Engineer: The target is a metal-sensitive transcriptional repressor from Thermosporothrix, possibly just one domain of it: MKEQERYEYLRRQIRKECKRIRQLLRDGVTPEHARTIRRCNQRIAQCVLQLDQCIGRDRTDDILARIYIRLGLVNVNVRSLTPSVIAEIHE

The starting nanobody, numbered sequentially along its chain, is: QVQLVESGGGLVQAGGSLRLSCAASGSTSISFSVGWYRQAPGKQREVVATSFLLGVINYADSVKGRFTISRDNDKNTVDLQMNNLKPEDTADYYCRAAELRRDGSLKTYWGQGTQVTVSS

Predicted structure:
């Protein structure tokens, strides 16, 4: 019961942050947007770590992959971003 | 067929540094998720550092500020720089990669591990 509620909460939080990243990428990536994406990534990372502890890494990666695919985030790294923006997001 | 090979482990004094590398052979594309895990004798395997698409990076609290995960594009490796090592960092260190398939499923690869021993 408590574990299922935590699982659903973590999934929901990851999806929320990914939607925010998607919107920021659609708006065009400025230095401010890159910093916001970095903070969203940090919150996703915290959720992923907790999911990994609950259900293991393989299943956690499956959940994250499904969310990224549905939101169209898988192919972003290369096509629409400059090297300097990519570096800022990854820093 | 993809095979992950770790290198860089060994014996080091507390306060020292090591750099682990994970090379993928047989494939050019380890793509969705890469990371380092460790397992000390008698303990559960734990995450040390991971990197996902779009710059999602995790560190375990116990290594934050001391360890850095990075990619070396020249060598096609995923590296873990370990600084200010402590005896508690003693473990077998494993590289993991997940390849995202077109149907949305993942194929996971693990390396055989490299031993890190930190003496006091």
């Amino acid at each position: 019961m408590k574990e299922q509620e935590r699982y659903e909460y973590l999934r929901r939080q990851i999806r929320k942050e990914c939607k925010r990243i998607r919107q920021l990428l659609r708006d065009g990536v400025t230095p401010e947007h890159a910093r916001t994406i970095r903070r969203c990534n940090q919150r996703i990372a915290q959720c992923v770590l907790q999911l990994d502890q609950c259900i293991g890494r393989d299943r956690t990666d499956d959940i994250l992959a499904r969310i990224y695919i549905r939101l169209g985030l898988v192919n972003v790294n290369v096509r629409s971003l400059t090297p300097s923006v990519i570096a800022e997001i990854h820093e | 067929q993809v095979q992950l090979v770790e290198s860089g482990g060994g014996l080091v004094q507390a306060g020292g540094s090591l750099r682990l590398s994970c090379a993928a052979s047989g494939s050019t594309s380890i793509s969705f998720s890469v990371g380092w895990y460790r397992q000390a004798p008698g303990k559960q395997r734990e995450v040390v550092a991971t990197s996902f698409l779009l710059g999602v990076i995790n560190y375990a609290d116990s290594v934050k500020g001391r360890f850095t995960i990075s990619r070396d594009n020249d060598k096609n490796t995923v590296d873990l720089q370990m600084n200010n090592l402590k005896p508690e960092d003693t473990a077998d260190y494993y590289c993991r990669a997940a390849e995202l398939r077109r149907d949305g499923s993942l194929k996971t690869y693990w390396g055989q591990g490299t031993q890190v021993t930190v003496s006091s």

Analyst: Every structure and outcome here comes from computational prediction, and none from a laboratory measurement.

Engineer: The first candidate carries p.Leu54Tyr in the binder's CDR2. Leu54 rests against target Tyr68, Leu73 and Val76, and its backbone hydrogen-bonds to target Asn41. Does the mutation make this binder stickier?

Analyst: No, it's predicted to be less sticky, and the model can't place it with confidence. A rigid ring with a polar tip may fit this hydrophobic patch less well than leucine.

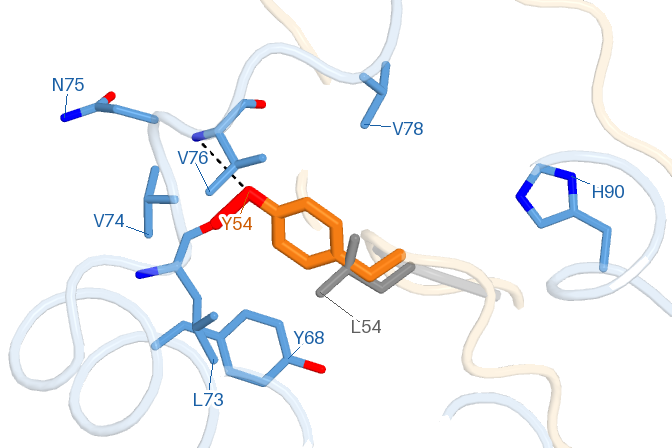
The site of p.Leu54Tyr near target Tyr68, Leu73 and Val76, with the old side chain gray, the new one orange and target residues blue. In every panel, a dashed line is a polar contact in that particular model; the discussion ignores those that don't recur across predictions.

Engineer: In CDR2, Gly55 grazes target Asn41, Ile89 and His90, while Asn58 sits against target Ala45 and hydrogen-bonds to its backbone. How's binding affected by p.Gly55Ser with p.Asn58Ile?

Analyst: It isn't, really, in the prediction, so the parent sequence stays. Ser55 remains peripheral. Ile58 gives up the hydrogen bond but touches target Val48 as well as Ala45, perhaps an even trade.

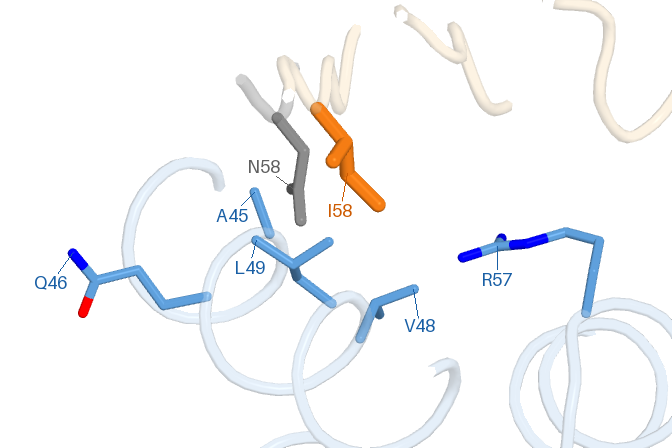
The site of p.Asn58Ile, with target Ala45, Val48 and Leu49.

Engineer: Leu106 in CDR3 lies against target Asp61 and Ala65. Would you classify binding with p.Leu106Phe as increased, decreased or unchanged?

Analyst: Decreased, by the prediction, with no reliable binding arrangement. The ring may be too broad to lie against that helix as leucine does.

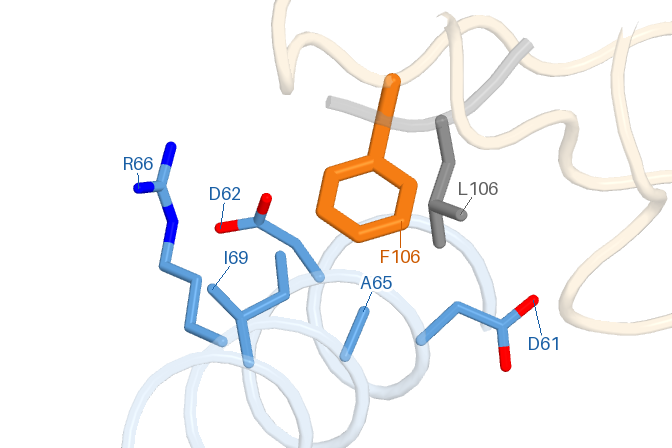
The site of p.Leu106Phe, with target Asp61, Asp62 and Ala65.

Engineer: Back to Leu54, on the patch of target Tyr68, Leu73 and Val76. Does p.Leu54Lys make the binder stickier?

Analyst: No, it's modelled as about equally sticky, and isn't kept. The binder docks differently, with Lys54 only brushing target Gly72. The result therefore doesn't show that the original patch accepts a charge.

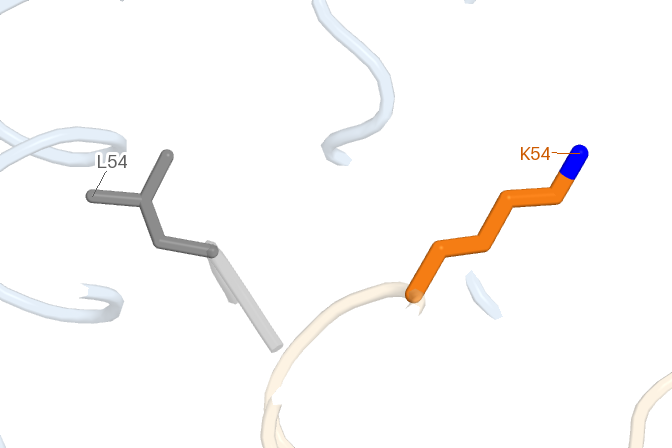
The p.Leu54Lys site with the old binder laid onto the new pose, and no target residue near enough to draw.

Engineer: And how's binding affected if that leucine, with the same hydrophobic neighbors, undergoes p.Leu54Ser?

Analyst: Negatively, the model predicts, and its placement is uncertain. Small, polar serine probably leaves the patch uncovered. Of the residues tried here, only leucine confidently supports the original arrangement.

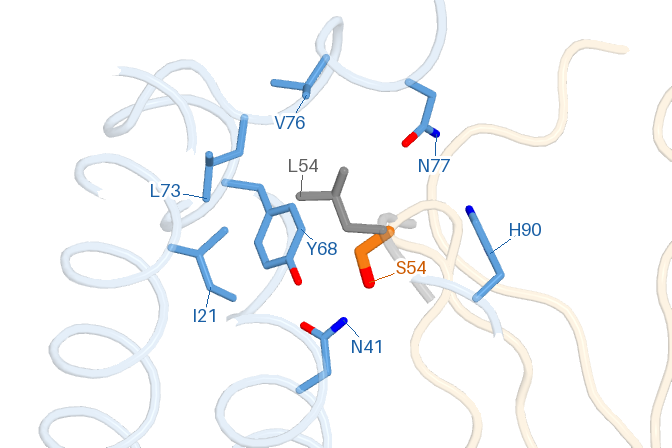
The p.Leu54Ser variant laid onto the parent's pose, with target Asn41, Tyr68, Leu73 and Val76.

Engineer: Ser33 in CDR1 only just reaches target Asp61. Is binding increased, decreased or unchanged by p.Ser33Asp?

Analyst: Greatly decreased in the prediction, with no dependable docking. A carboxylate placed beside target Asp61 would likely be repelled by it.

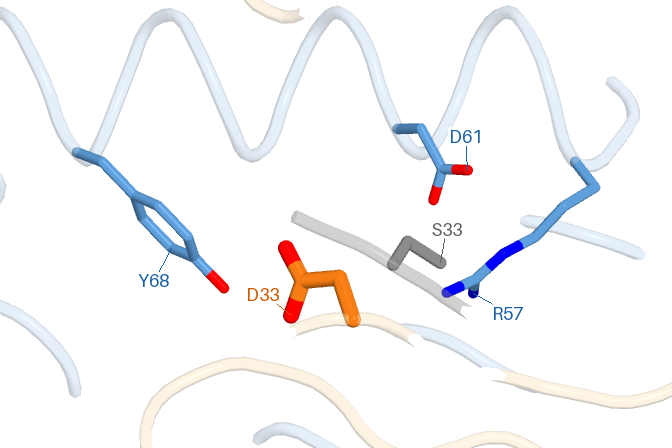
The site of p.Ser33Asp, with target Arg57, Asp61 and Tyr68.

Engineer: Take that same serine at the edge of target Asp61. Does p.Ser33Arg make the binder stickier?

Analyst: No, about equally sticky as computed, so Ser33 stays. Arg33 forms salt bridges with target Asp52 and Asp61. However, binder Tyr37, Thr50 and Phe52 lose their contacts with target Arg57, which may offset the gain.

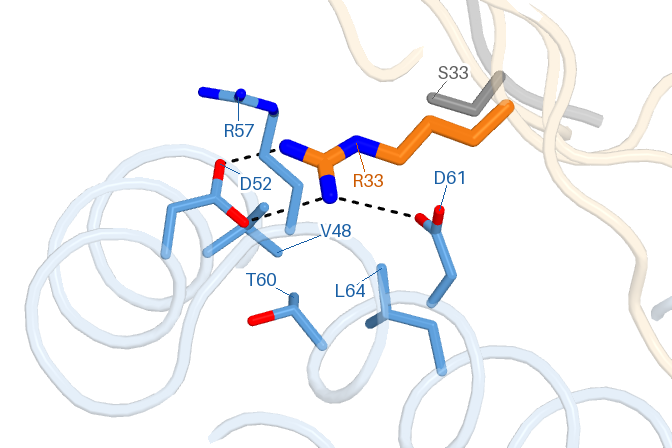
The site of p.Ser33Arg, with target Asp52, Arg57 and Asp61.

Engineer: Thr108 in CDR3 hydrogen-bonds to target Asp58. How's binding affected by p.Thr108Tyr?

Analyst: Positively, according to the prediction, and this becomes the parent sequence. Tyr108 lies against target Asp58 in place of that bond. Binder Ile30 now meets target Val74, Phe32 meets target Asp61, and the Leu53 backbone bonds to target Tyr68. The broader side chain and this resettling may both help, although the same three contacts with target Arg57 are lost.

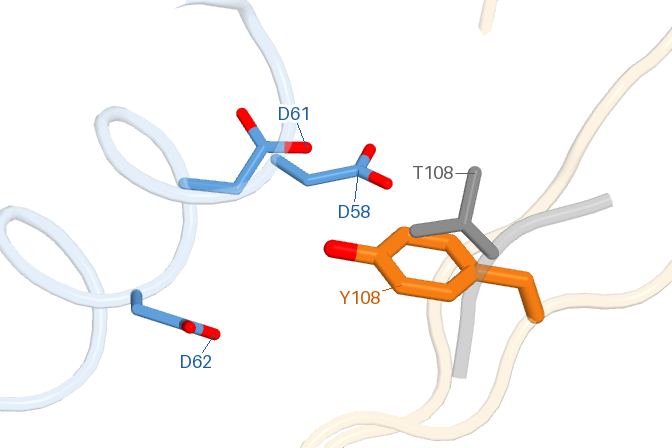
The site of p.Thr108Tyr, with target Asp58, Asp61 and Asp62.

Engineer: Phe52 in CDR2 nestles against target Val48 and Leu64. How do you classify the effect of p.Phe52Asp?

Analyst: Predicted binding is sharply decreased, and no trustworthy complex emerges. The likely cost is twofold: a large hydrophobic contact disappears, and a negative charge arrives on a greasy surface near target Asp61.

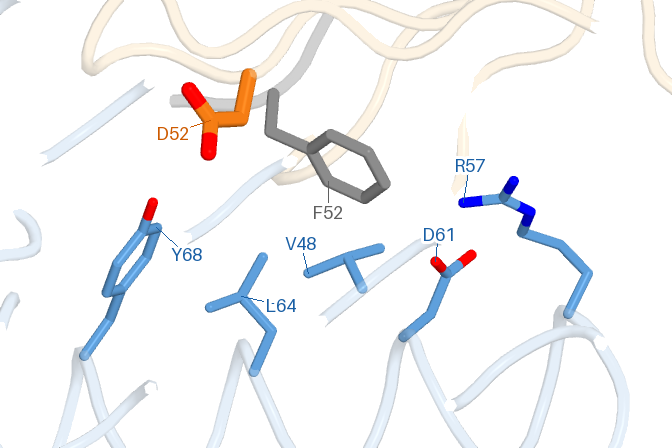
The p.Phe52Asp variant laid onto the parent's pose, with target Val48, Asp61 and Leu64.

Engineer: Gly104 in CDR3 makes glancing contact with target Ile69. Does p.Gly104Glu make the binder stickier?

Analyst: No, its expected stickiness is about the same, and it isn't carried forward. Glu104 leans on target Ile69, and binder Arg96 gains a salt bridge to target Asp61. The contacts don't explain why these additions bring no clear benefit.

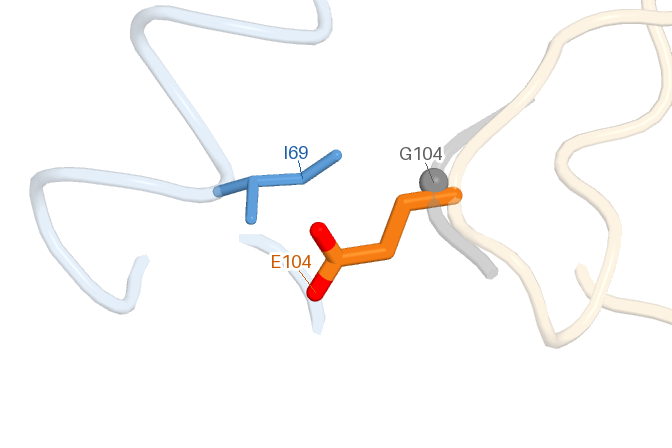
The site of p.Gly104Glu beside target Ile69.

Engineer: In CDR2, Thr50 now just skims target Arg57, and Gly55 skims target Asn41 and His90. How's binding affected by p.Thr50Gln with p.Gly55Ser?

Analyst: Very negatively in the model, which can't settle on a placement. Ser55 is tolerated in the earlier pairing, so the longer Gln50 is the likelier culprit, but neither mutation is tested alone.

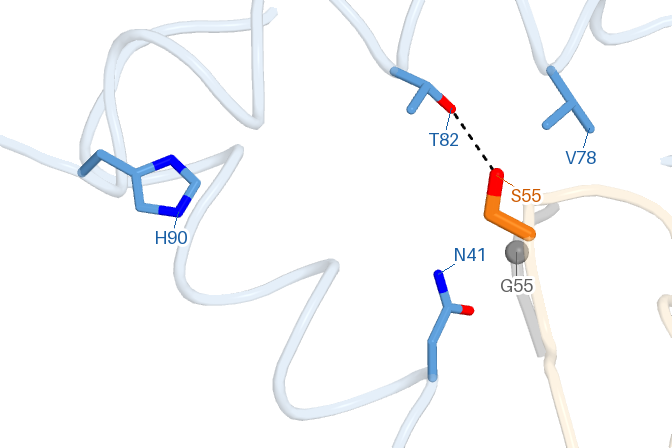
The site of p.Gly55Ser, with target Asn41, Val78 and His90.

Engineer: In CDR3, Arg96 forms a salt bridge with target Asp58, and Leu106 covers target Asp61 and Ala65. Classify binding with p.Arg96Phe and p.Leu106Gly together.

Analyst: Heavily decreased, as predicted, with no credible arrangement. The pair removes both a complementary charge and a packing side chain. Either loss could matter, and their shares can't be separated.

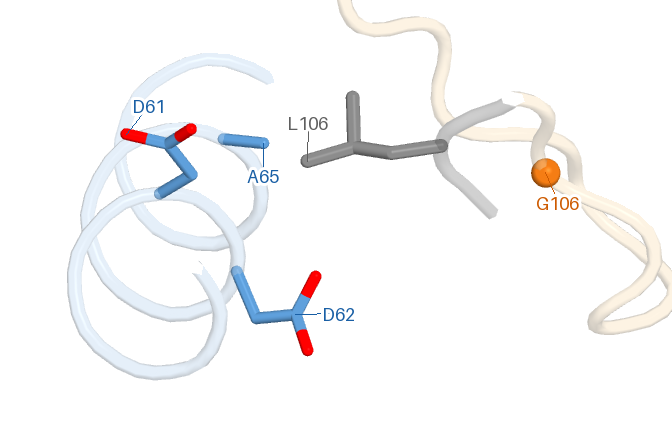
The variant with p.Leu106Gly laid onto the parent's pose, with target Asp61, Asp62 and Ala65.

Engineer: Ile57 in CDR2 hardly touches target Ala45, while Leu106 sits on target Asp61 and Ala65. Does p.Ile57Leu with p.Leu106Tyr make the binder stickier?

Analyst: No, it's predicted to be far less sticky, and the docking is unreliable. A poorly fitting ring at 106 would agree with the phenylalanine result, though Leu57 may contribute too.

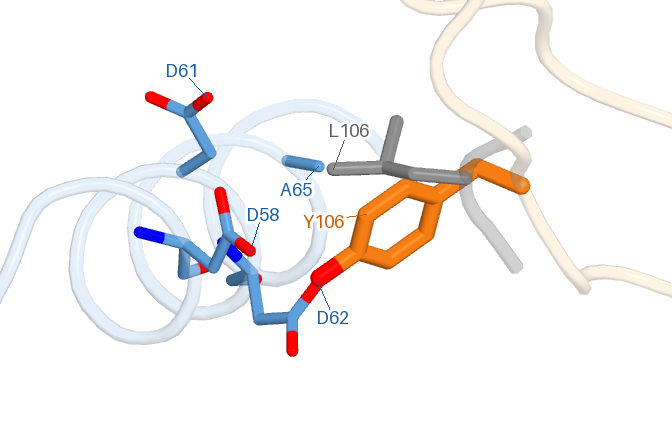
The variant with p.Leu106Tyr laid onto the parent's pose, with target Asp58, Asp61, Asp62 and Ala65.

Engineer: Ser33 still has only a fleeting contact with target Asp61. How's binding affected by p.Ser33Lys?

Analyst: Very positively in the prediction, making this the new parent sequence. Lys33 lies against target Asp61 and forms a salt bridge with it. Binder Phe52 and Tyr108 also engage that aspartate, Tyr108 through a hydrogen bond, while a few contacts elsewhere slip.

Charge pairing probably helps, but arginine's neutral result suggests that charge alone isn't enough. Lysine's slimmer tip may fit better, although arginine was tried in a parent without Tyr108.

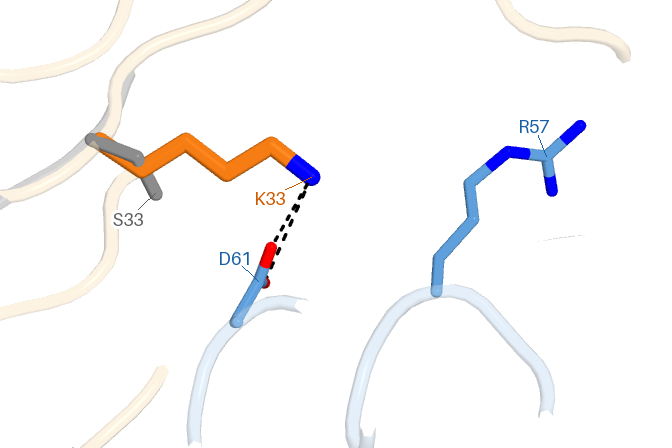
The site of p.Ser33Lys, with target Arg57 and Asp61.

Engineer: Ile30 in CDR1 now contacts target Val78, and Leu53 in CDR2 contacts target Val74. Is binding increased, decreased or unchanged by p.Ile30Pro with p.Leu53Ile?

Analyst: Increased, the model predicts, and both mutations join the parent sequence. The binder shifts, leaving Ile53 against target Tyr68 and Ser80, with Pro30 just brushing that serine. Proline may stiffen CDR1, and isoleucine's branching may suit the new position, but neither can be credited individually.

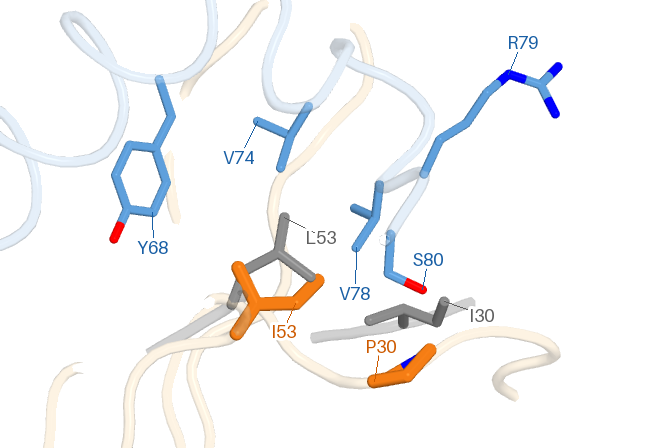
The sites of p.Leu53Ile and p.Ile30Pro, with target Tyr68, Val74, Val78 and Ser80.

Engineer: Asn58 hydrogen-bonds to the backbone of target Ala45 and touches target Leu49. Leu100 in CDR3 rests on target Ile69 and Val76. Does p.Asn58Ile with p.Leu100Lys make the binder stickier?

Analyst: No, much less sticky as modelled. The binder moves, putting Ile58 against target Val48 and Arg57, and Lys100 against target Ile69 and Val74. Position 58 loses its hydrogen bond, Lys33 its salt bridge, and Phe52 its contact with target Val48. Ile58 is tolerated in an earlier pairing, so a charge among hydrophobic neighbors at 100 is a plausible cause, though it isn't isolated.

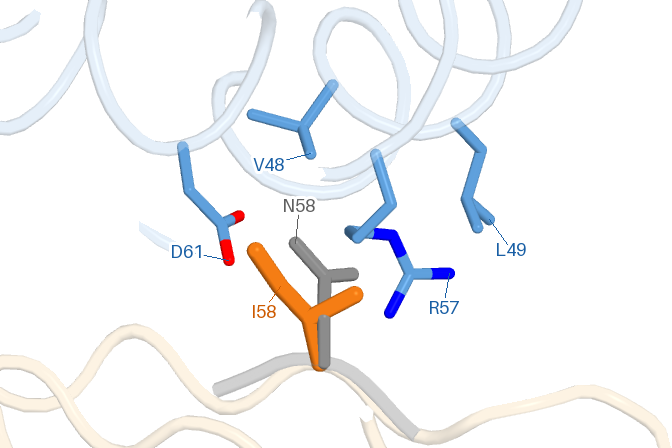
The p.Asn58Ile site with the old binder laid onto the new pose, showing target Val48, Leu49, Arg57 and Asp61.

Engineer: Start again from Asn58 bonded to target Ala45, and Leu100 on target Ile69 and Val76. How's binding affected by p.Asn58Tyr with p.Leu100His?

Analyst: Very negatively, by the computed result. The binder shifts again, with Tyr58 meeting target Val48 and His100 meeting target Ile69 and Val74. The bond to target Ala45 goes, Phe52 leaves target Val48, and Tyr108 no longer lies on target Asp58. Tyrosine may crowd out Phe52, or histidine may be too polar for its neighbors.

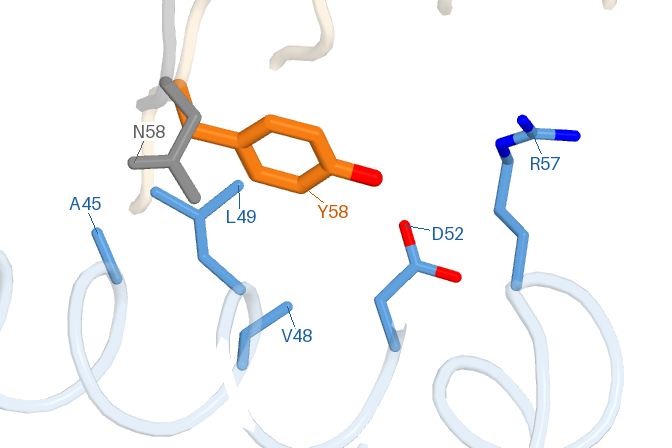
The site of p.Asn58Tyr, with target Ala45, Val48, Leu49 and Arg57.

Engineer: Ile57 remains at the fringe of target Ala45, and Leu106 against target Asp61 and Ala65. How would you classify p.Ile57Val with p.Leu106Asp?

Analyst: Predicted binding is steeply decreased, with no convincing placement. Asp106 would swap hydrophobic packing for a negative charge near target Asp61 and Asp62. That seems more disruptive than trimming Ile57, but the pair can't prove it.

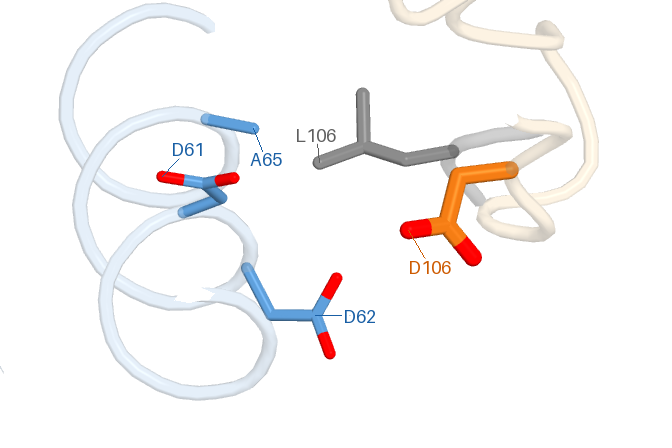
The variant with p.Leu106Asp laid onto the parent's pose, with target Asp61, Asp62 and Ala65.

Engineer: Which design comes out best overall?

Analyst: The one carrying p.Ile30Pro, p.Ser33Lys, p.Leu53Ile and p.Thr108Tyr. It has a confidently modelled interface and is predicted to bind far better than the starting nanobody.

Its sequence is: QVQLVESGGGLVQAGGSLRLSCAASGSTSPSFKVGWYRQAPGKQREVVATSFILGVINYADSVKGRFTISRDNDKNTVDLQMNNLKPEDTADYYCRAAELRRDGSLKYYWGQGTQVTVSS

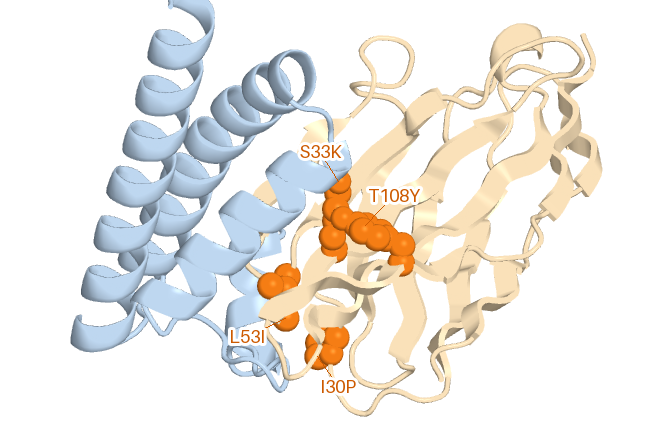
The whole final complex, with the target pale blue, the binder pale orange and side chains that differ from the start shown as orange spheres.

Engineer: What does this target want from a binder?

Analyst: The predictions favor a polar grip on its acidic patch, next to well-fitted hydrophobic packing. Target Asp58 and Asp61 take salt bridges from binder Arg96 and Lys33 respectively, with Tyr108 lying on the first aspartate and hydrogen-bonding to the second. Lys33 and Tyr108 are the two gains traceable to single mutations.

For packing, the modelled interface uses aromatic rings at binder positions 32 and 52, which together cover target Val48, Leu64, Ala65 and Tyr68. Aliphatic side chains do the rest: binder Ile53 and Leu54 around target Tyr68, Val56 on target Ile44 and Ala45, Leu100 on target Ile69 and Val76, and Leu106 on target Asp61 and Ala65. Binder Asn58 adds a hydrogen bond to the target's backbone, though it may be replaceable.

The predictions argue against aspartate at binder positions 33 and 52, tyrosine or serine at 54, and phenylalanine at 106. Paired mutations suggest, less firmly, avoiding other replacements of Leu106, polar residues at 100 and glutamine at 50. They favor a good fit across the whole interface, since an extra salt bridge or contact does not always improve computed binding.